Shaping a nanobody against a bacterial phosphohistidine phosphatase

This site on a bacterial phosphohistidine phosphatase mixes leucines and isoleucines with charged and polar side chains. The chemical problem is to cover the oily patches without leaving their polar neighbors cut off from both water and a bonding partner.

Target sequence: MKRISLLRHAKSSWDHPGLADFDRPLNQRGRRDAPEMGRRFKARGQIPDLIITSPALRAITTARMAARQMGFPEGNIIEEHALYHANASRILAIVQSLESYAEHVMLIGHNPGFNDLANRLSEARIDNLPTAAVFCVDFDVEDWSDIGTGQGRFVYFDCPKRPFQN

Starting nanobody: EVQLLESGGGEVQPGGSLRLSCAASGFAVSKSLVSWYRQAPGKQREWVSDISVSGDTDYAESVKGRFTISRDNAKNTLYLQMSSLRAEDTAVYYCAREQYGIGGPSNVWGQGTLVTVKP

Predicted structure:
Amino acid sequence: MKRISLLRHAKSSWDHPGLADFDRPLNQRGRRDAPEMGRRFKARGQIPDLIITSPALRAITTARMAARQMGFPEGNIIEEHALYHANASRILAIVQSLESYAEHVMLIGHNPGFNDLANRLSEARIDNLPTAAVFCVDFDVEDWSDIGTGQGRFVYFDCPKRPFQN
Amino acid sequence: EVQLLESGGGEVQPGGSLRLSCAASGFAVSKSLVSWYRQAPGKQREWVSDISVSGDTDYAESVKGRFTISRDNAKNTLYLQMSSLRAEDTAVYYCAREQYGIGGPSNVWGQGTLVTVKP
């Protein structure tokens, strides 16, 4: 059993004209939502073995804040530049490269690639993966290299605006 | 034991072509993300191209339209067909098996093969 959690970075600020896109920070809502989703992941028992994130400031900050709430060591978070605005095929290629001992990976990155991949992994479809939303899919395989499109089983979707029920 | 061995490098005139090979052992190229990188003298190693488990290919902007990555799963070999070669393509070319684990990227590298494009 392999599990993929696709987490779109939390809401970022547009209050810093002149900053490069890579350097845009989370806004106040994003700084509230990221730890909230981390608390939800812990309460559901959805703590990943691996966290791999785009190194863009908004993505790595989301990863760190969620990890802190989950008790995931921040030093074990993997920054992968190839996730910065990656398309779905690039994200899938990274997933297919994971070592077999890992059973649950959380990827943190950007639309449209994350939304596109979410719609390719199983029969479940979403129009828009909102900021700080998670899309979770399971695969009945032993190796990550056996992950393919359409083979997954949708587990759950969550986002900050949804009521949380434990 | 996982090993990669590059070959096919050499000297070529501008506009010429070369085909690099990377013989793999200890893993299947068909079940891995395998890549070509290059390192020019005095520069950092840079990504050139890769091919995924699914067969999707991707290229650095500087080589698009000139280089083609492929693999032969029966021979467990990765290839890079290079055409329209330029002086700036002069580098040591490395193949790699990309992998991620708890400690981060854990790529395996070949020893490299030198490509020299003469002025």

All structures and binding effects here are computed, not measured, and may be mistaken. Residues are numbered sequentially along each chain, not by an antibody scheme.

In the starting model, the binder's CDR1 loop reaches target S145 and D146, CDR2 lies along the target helix spanning S89 to Q96, and CDR3 meets target L50, E80 and several residues from I94 to Y101. Each candidate is made from and compared with the working design, the best so far, which is initially the starting nanobody.

1. Q: Would G104→K/S106→G in CDR3 disrupt binding? A: Yes, predicted binding is severely disrupted. Binder G104 grazes target I78 and binder S106 hydrogen-bonds to target E99, but the candidate has no reliable pose. Moving a glycine may reshape the loop, though the two effects cannot be separated. Neither substitution is kept.

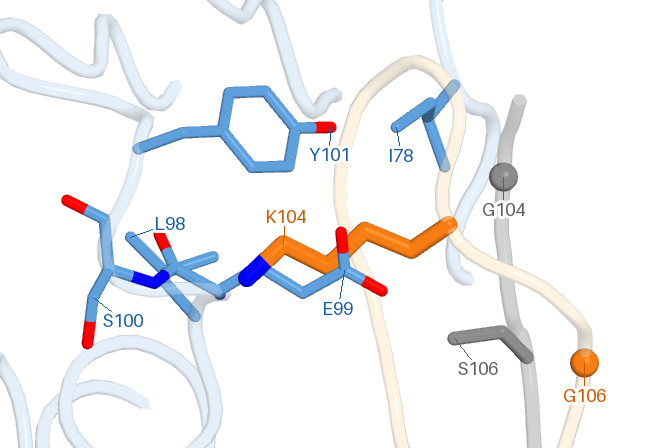
G104→K/S106→G laid onto the earlier pose, with old side chains gray, new ones orange and target residues, including I78 and E99, blue. Only one of the repeated predictions is pictured each time, with dashes for its possible hydrogen bonds; some don't hold up in repeat predictions, and the text doesn't count them.

2. Q: Should G101→I/I102→L in CDR3 be considered a gain-of-binding variant? A: No, a large loss is predicted. Binder G101 brushes target L50, I78, E99 and Y101, while binder I102 rests against target L50 and Y101. The candidate cannot be placed with confidence, perhaps because a branched side chain crowds the glycine's space. It is set aside.

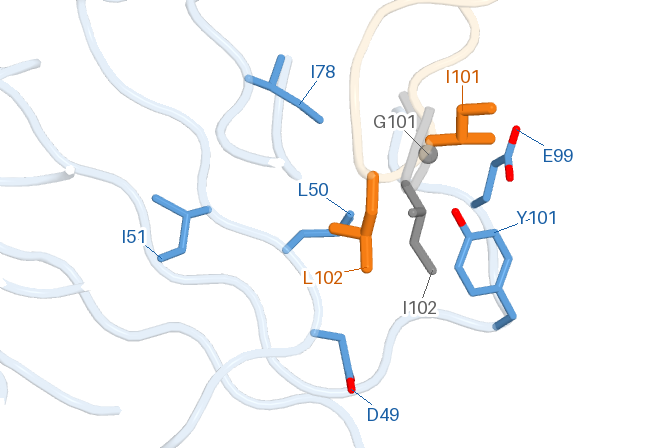
G101→I/I102→L laid onto the earlier pose, near target L50, I78, E99 and Y101.

3. Q: Is I102→K predicted to strengthen or weaken binding? A: Neither; predicted binding stays about the same. Lysine gives up the packing against target L50 but retains both packing and a backbone hydrogen bond with target Y101. A backbone bond needs no particular side chain, which may explain the tolerance. The working design is unchanged.

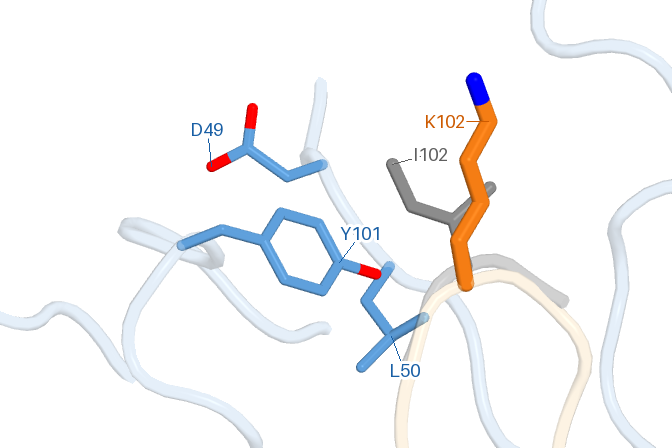
I102→K beside target D49, L50 and Y101.

4. Q: Is the S52→Y/S54→F version a better binder than the working design? A: No, it is predicted to be much poorer. In CDR2, S52 sits against target A93 and S54 hydrogen-bonds to target Q96. No dependable pose emerges with the aromatic rings, which may be too bulky so close to the helix. Both serines stay.

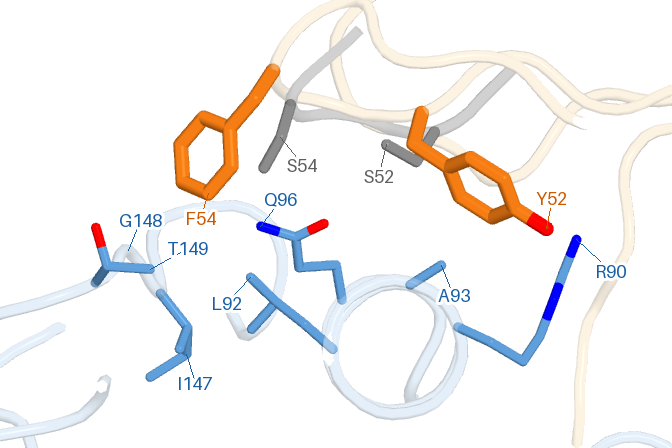
S52→Y/S54→F laid onto the earlier pose, near target R90, L92, A93 and Q96.

5. Q: Would K31→L/V53→N disrupt binding? A: Yes, modelled binding falls sharply. In CDR1, K31 packs against target S145 and forms a salt bridge with D146, whereas leucine finds no lasting partner. In CDR2, N53 trades valine's packing against target Q96 and S145 for a hydrogen bond to Q96. Binder S52, S54 and D58 lose contacts with the helix, and binder E98 approaches the like-charged target E80. The binder seems to shift, and new packing against target H81 and I52 apparently cannot compensate. The pair is dropped.

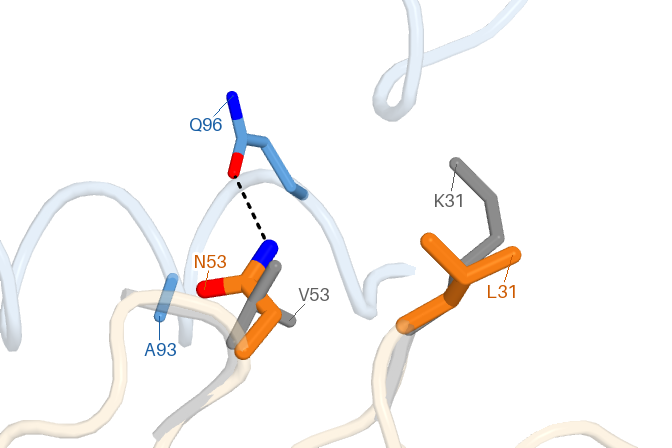
K31→L/V53→N with the old binder laid onto the new pose, near target A93 and Q96.

6. Q: Does Y100→F in CDR3 count as a gain-of-binding variant? A: No, it loses predicted binding. Phenylalanine preserves the packing against target E80, I94, S97 and L98 and the backbone bonds to S97 and E99, but lacks the hydroxyl that hydrogen-bonds to E80. That bond probably accounts for the loss, which comes despite new packing of binder L33 against target S97. Tyrosine stays.

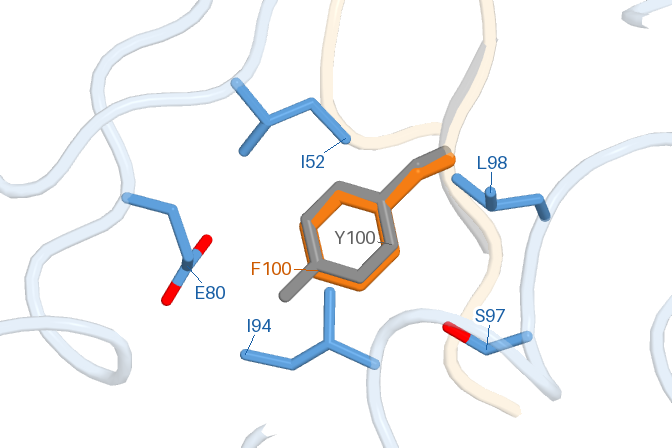
Y100→F among target I52, E80, I94, S97 and L98.

7. Q: Is L33→D/E98→Q expected to strengthen or weaken binding? A: It is expected to weaken it greatly. L33 in CDR1 lightly touches target R90, A93 and S97, and E98 in CDR3 skims target S97. These faint contacts explain little, and the candidate's pose is uncertain, though partly burying an aspartate could be costly. Neither substitution is kept.

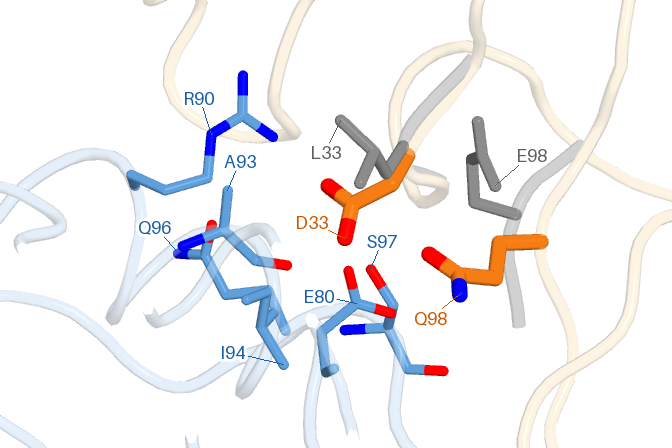
L33→D/E98→Q laid onto the earlier pose, near target E80, R90, A93 and S97.

8. Q: Does Y100→K make a better binder than the working design? A: No, it makes a far poorer one in the prediction, with no trustworthy pose. Lysine could in principle pair with target E80, but a flexible, charged chain probably cannot replace a ring lying against target I94 and L98. The candidate is discarded.

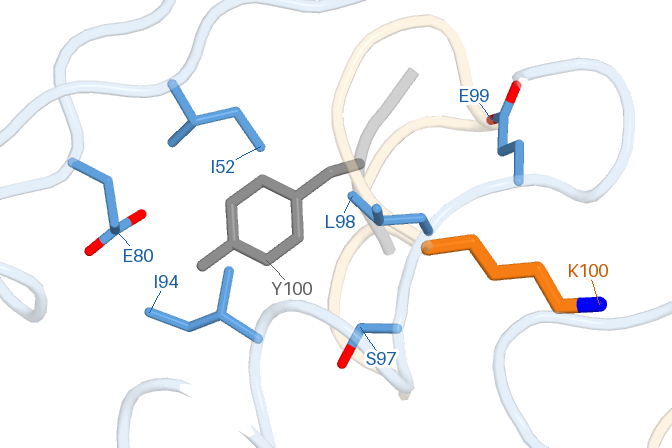
Y100→K laid onto the earlier pose, among target I52, E80, I94 and L98.

9. Q: Would I102→K/N107→V in CDR3 disrupt binding? A: No, it enhances predicted binding. Binder K102 again holds target Y101 and releases L50, while position 107 has no steady target contact before or after. Binder Y100 gains packing against target I52, and binder P105 against target I78, although the bond from binder S106 to target E99 disappears. Since I102→K alone is neutral, valine seems to make the difference, possibly by adjusting the loop together with the lysine. Both substitutions enter the working design.

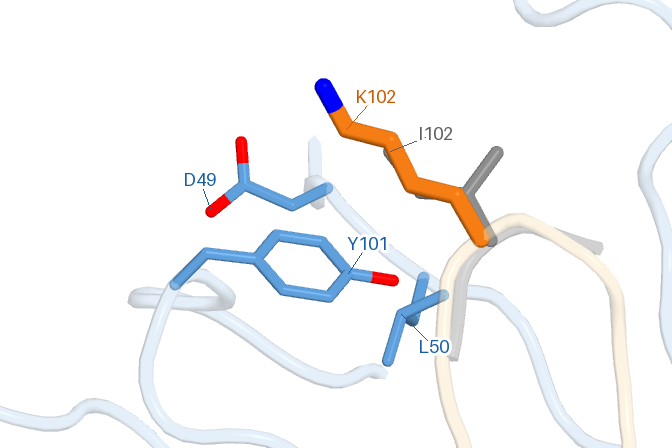
The I102→K substitution of this pair, beside target D49, L50 and Y101.

10. Q: Should S54→T/Y100→M be considered a gain-of-binding variant? A: No, it loses binding in the model. Binder T54 only grazes target L92, Q96 and I147, without serine's hydrogen bond to Q96. Binder M100 keeps the backbone bonds and packs against target I52, I78, E80 and L98, but loses the I94 contact and the E80 hydrogen bond. Binder P105 also slips from target I78. Either substitution could be responsible, and neither is kept.

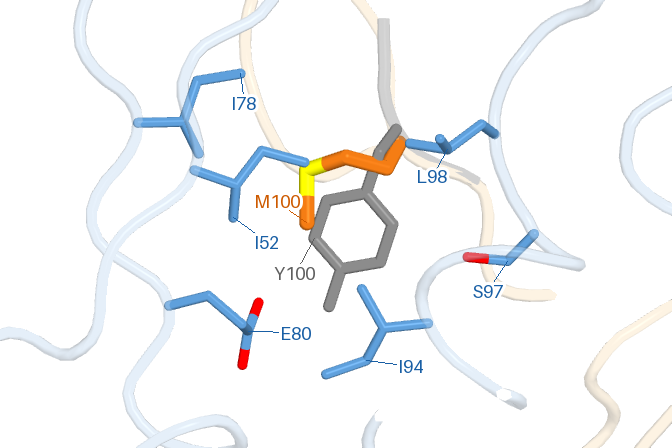
Y100→M among target I52, I78, E80, I94 and L98.

11. Q: Is G101→N predicted to strengthen or weaken binding? A: It is predicted to weaken it. Asparagine packs against target E99, which glycine merely brushes, but binder P105 loses its packing against target I78. Making room for a side chain here may displace the rest of the loop. Glycine stays.

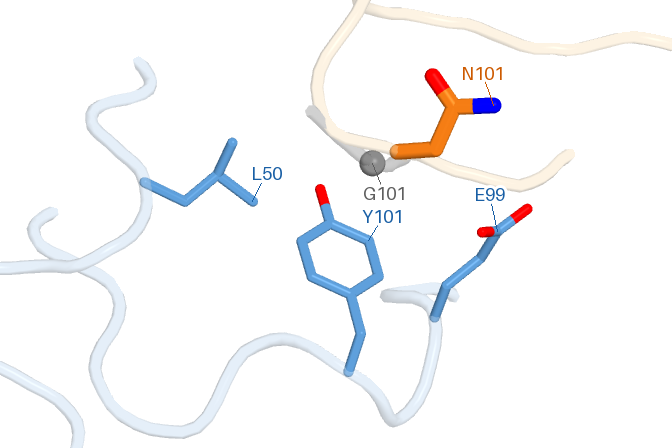
G101→N beside target L50, E99 and Y101.

12. Q: Is the S52→W/G101→Q version a better binder than the working design? A: No, its computed binding is far poorer. Binder S52 fits against target A93, and binder G101 lies near target L50 and E99. Enlarging both leaves no convincing pose, plausibly through crowding at either place. The working design stands.

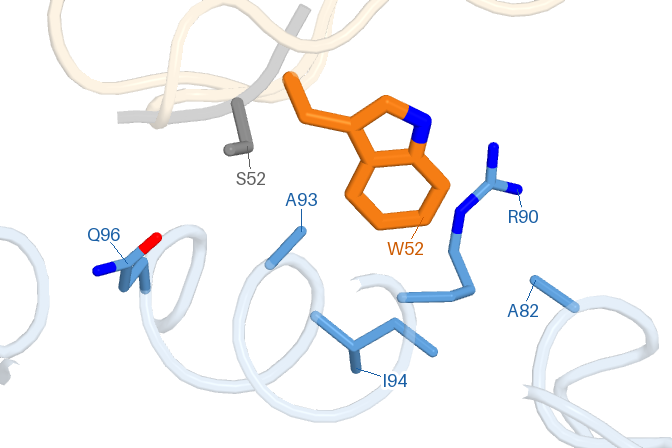
S52→W near target R90, A93, I94 and Q96.

13. Q: Would E98→N/G101→Y disrupt binding? A: Yes, a major disruption is predicted. Both original binder residues touch the target only lightly, and the candidate has no reliable placement. The result fits a need for glycine at binder position 101, although the asparagine may contribute. Both substitutions are dropped.

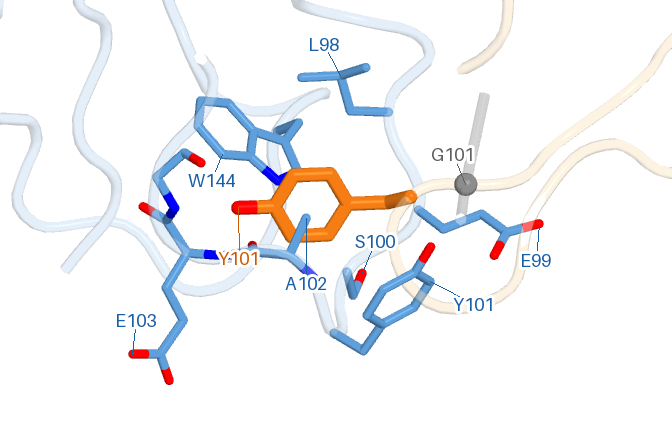
G101→Y laid onto the earlier pose, near target L98, E99, Y101 and W144.

14. Q: Does E98→I count as a gain-of-binding variant? A: Yes, it gains predicted binding. Isoleucine just skims target S97, as glutamate does, so the contacts do not explain the gain. Removing a negative charge from a loop that faces acidic target residues may help, as may a steadier loop base. The working design takes on I98.

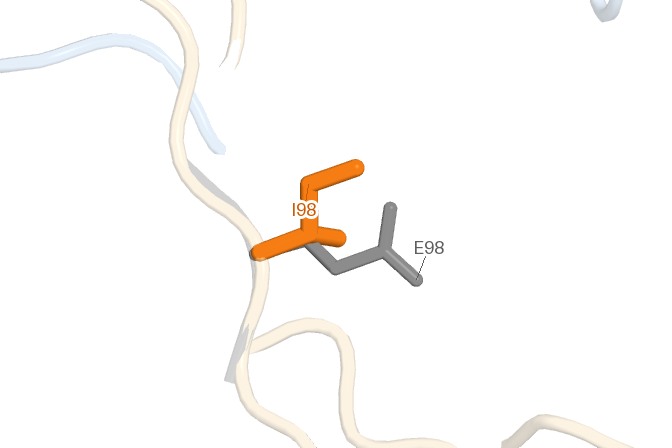
E98→I, with no target residue close enough to be drawn.

15. Q: Is V53→L/G101→M expected to strengthen or weaken binding? A: It is expected to weaken it severely. Binder V53 nestles against target Q96 and S145, and binder G101 makes only glancing contacts. The candidate's pose is unresolved. Losing the glycine is again a plausible cause, but leucine may also fit poorly. Neither is carried forward.

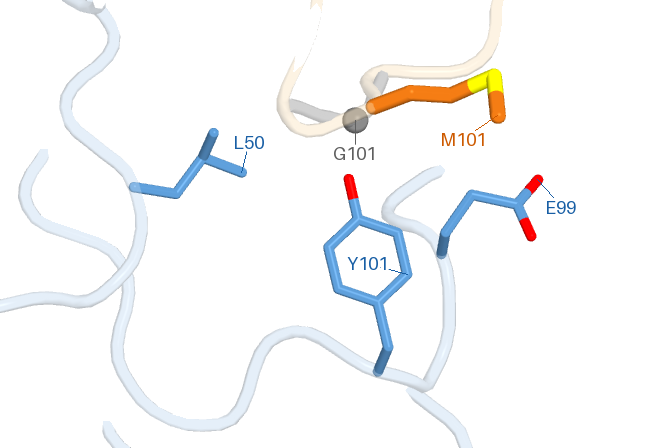
G101→M beside target L50, E99 and Y101.

16. Q: Does P105→R/S106→Y in CDR3 make a better binder than the working design? A: Yes, it is predicted to be the better binder. Where proline only brushes target I78 and E80, arginine forms a salt bridge with E80. Binder Y106 loses serine's faint touch on target E99, and a hydrogen bond from binder D56 to target S89 also goes. The new charge pair is a likely explanation, but neither substitution is tested alone. Both join the working design.

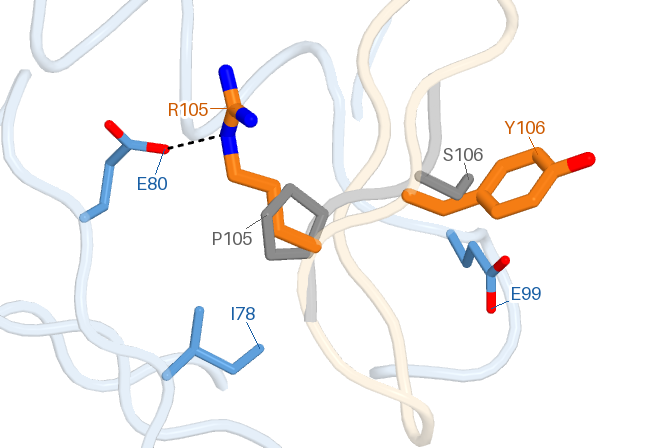
P105→R/S106→Y near target I78, E80 and E99.

17. Q: Would K31→R disrupt binding? A: No, predicted binding looks undisturbed. In the working design, K31 packs against target S145. Arginine hydrogen-bonds to that serine and forms salt bridges with target D143 and D146, yet brings no clear benefit, perhaps because water competes for these charges. Lysine stays.

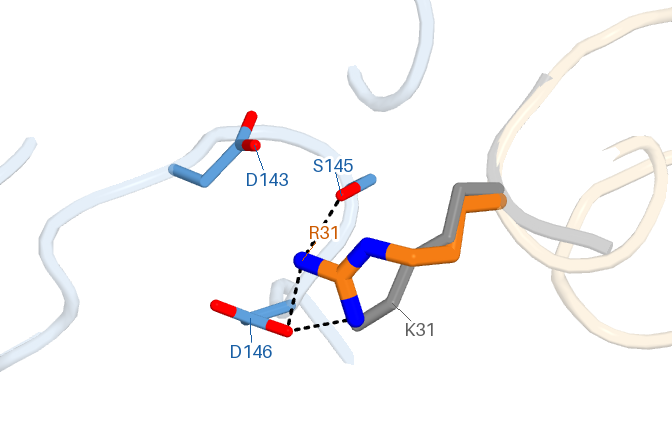
K31→R beside target D143, S145 and D146.

18. Q: Should D50→Q in CDR2 be considered a gain-of-binding variant? A: No, it is predicted to lose binding. Binder D50 forms a salt bridge with target R90, whereas neutral glutamine only grazes target R90 and A93. The missing charge pair is the probable cause, and aspartate is retained.

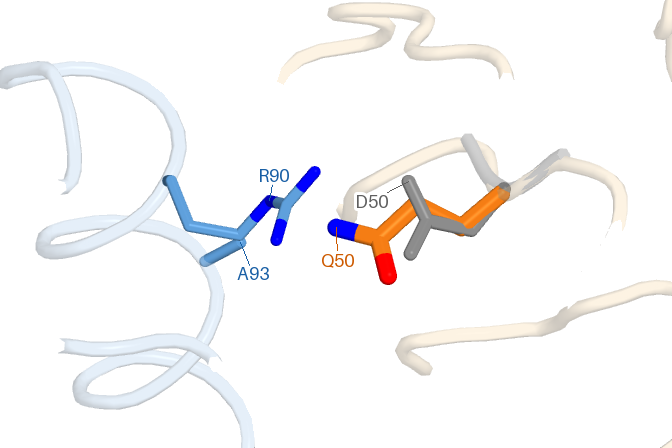
D50→Q beside target R90 and A93.

The best design overall is candidate 16, which carries E98→I/I102→K/P105→R/S106→Y/N107→V, all in CDR3. It is predicted to bind far better than the starting nanobody.

Final sequence: EVQLLESGGGEVQPGGSLRLSCAASGFAVSKSLVSWYRQAPGKQREWVSDISVSGDTDYAESVKGRFTISRDNAKNTLYLQMSSLRAEDTAVYYCARIQYGKGGRYVVWGQGTLVTVKP

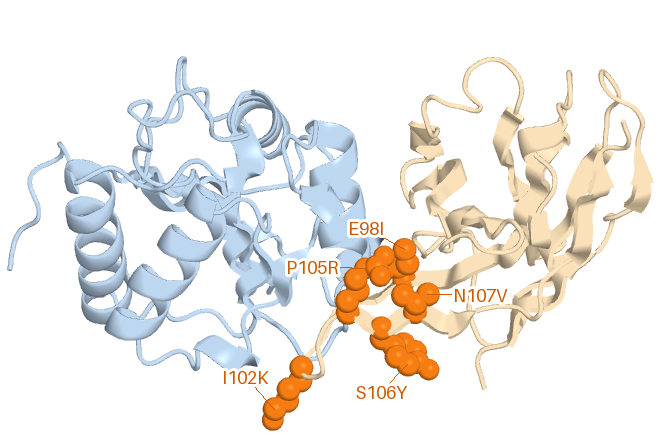
The whole final complex, with the target pale blue, the binder pale orange and the side chains that differ from the start as orange spheres.

What does this target want from a binder? The predictions favor tyrosine at binder position 100. Its ring lies among target I52, I94 and L98, its hydroxyl bonds to target E80, and its backbone pairs with target S97 and E99. They favor glycine next to it at 101, while 102 accepts either isoleucine or lysine, both of which keep the backbone bond to target Y101. Hydrophobic, branched residues at binder 98 and 107 appear to help indirectly. Arginine at 105, introduced together with tyrosine at 106, gives target E80 a positive partner.

Along the target helix, the favored design meets R90 with acidic side chains at binder 50 and 58, and keeps compact residues at 52 to 54 against target A93 and Q96. Lysine and arginine serve about equally at binder 31, near target S145 and D146. The predictions argue against neutralizing binder D50, stripping the hydroxyl or ring from Y100, or adding a side chain at 101. On the weaker evidence of paired substitutions, they also discourage bulky aromatics at binder 52 and 54.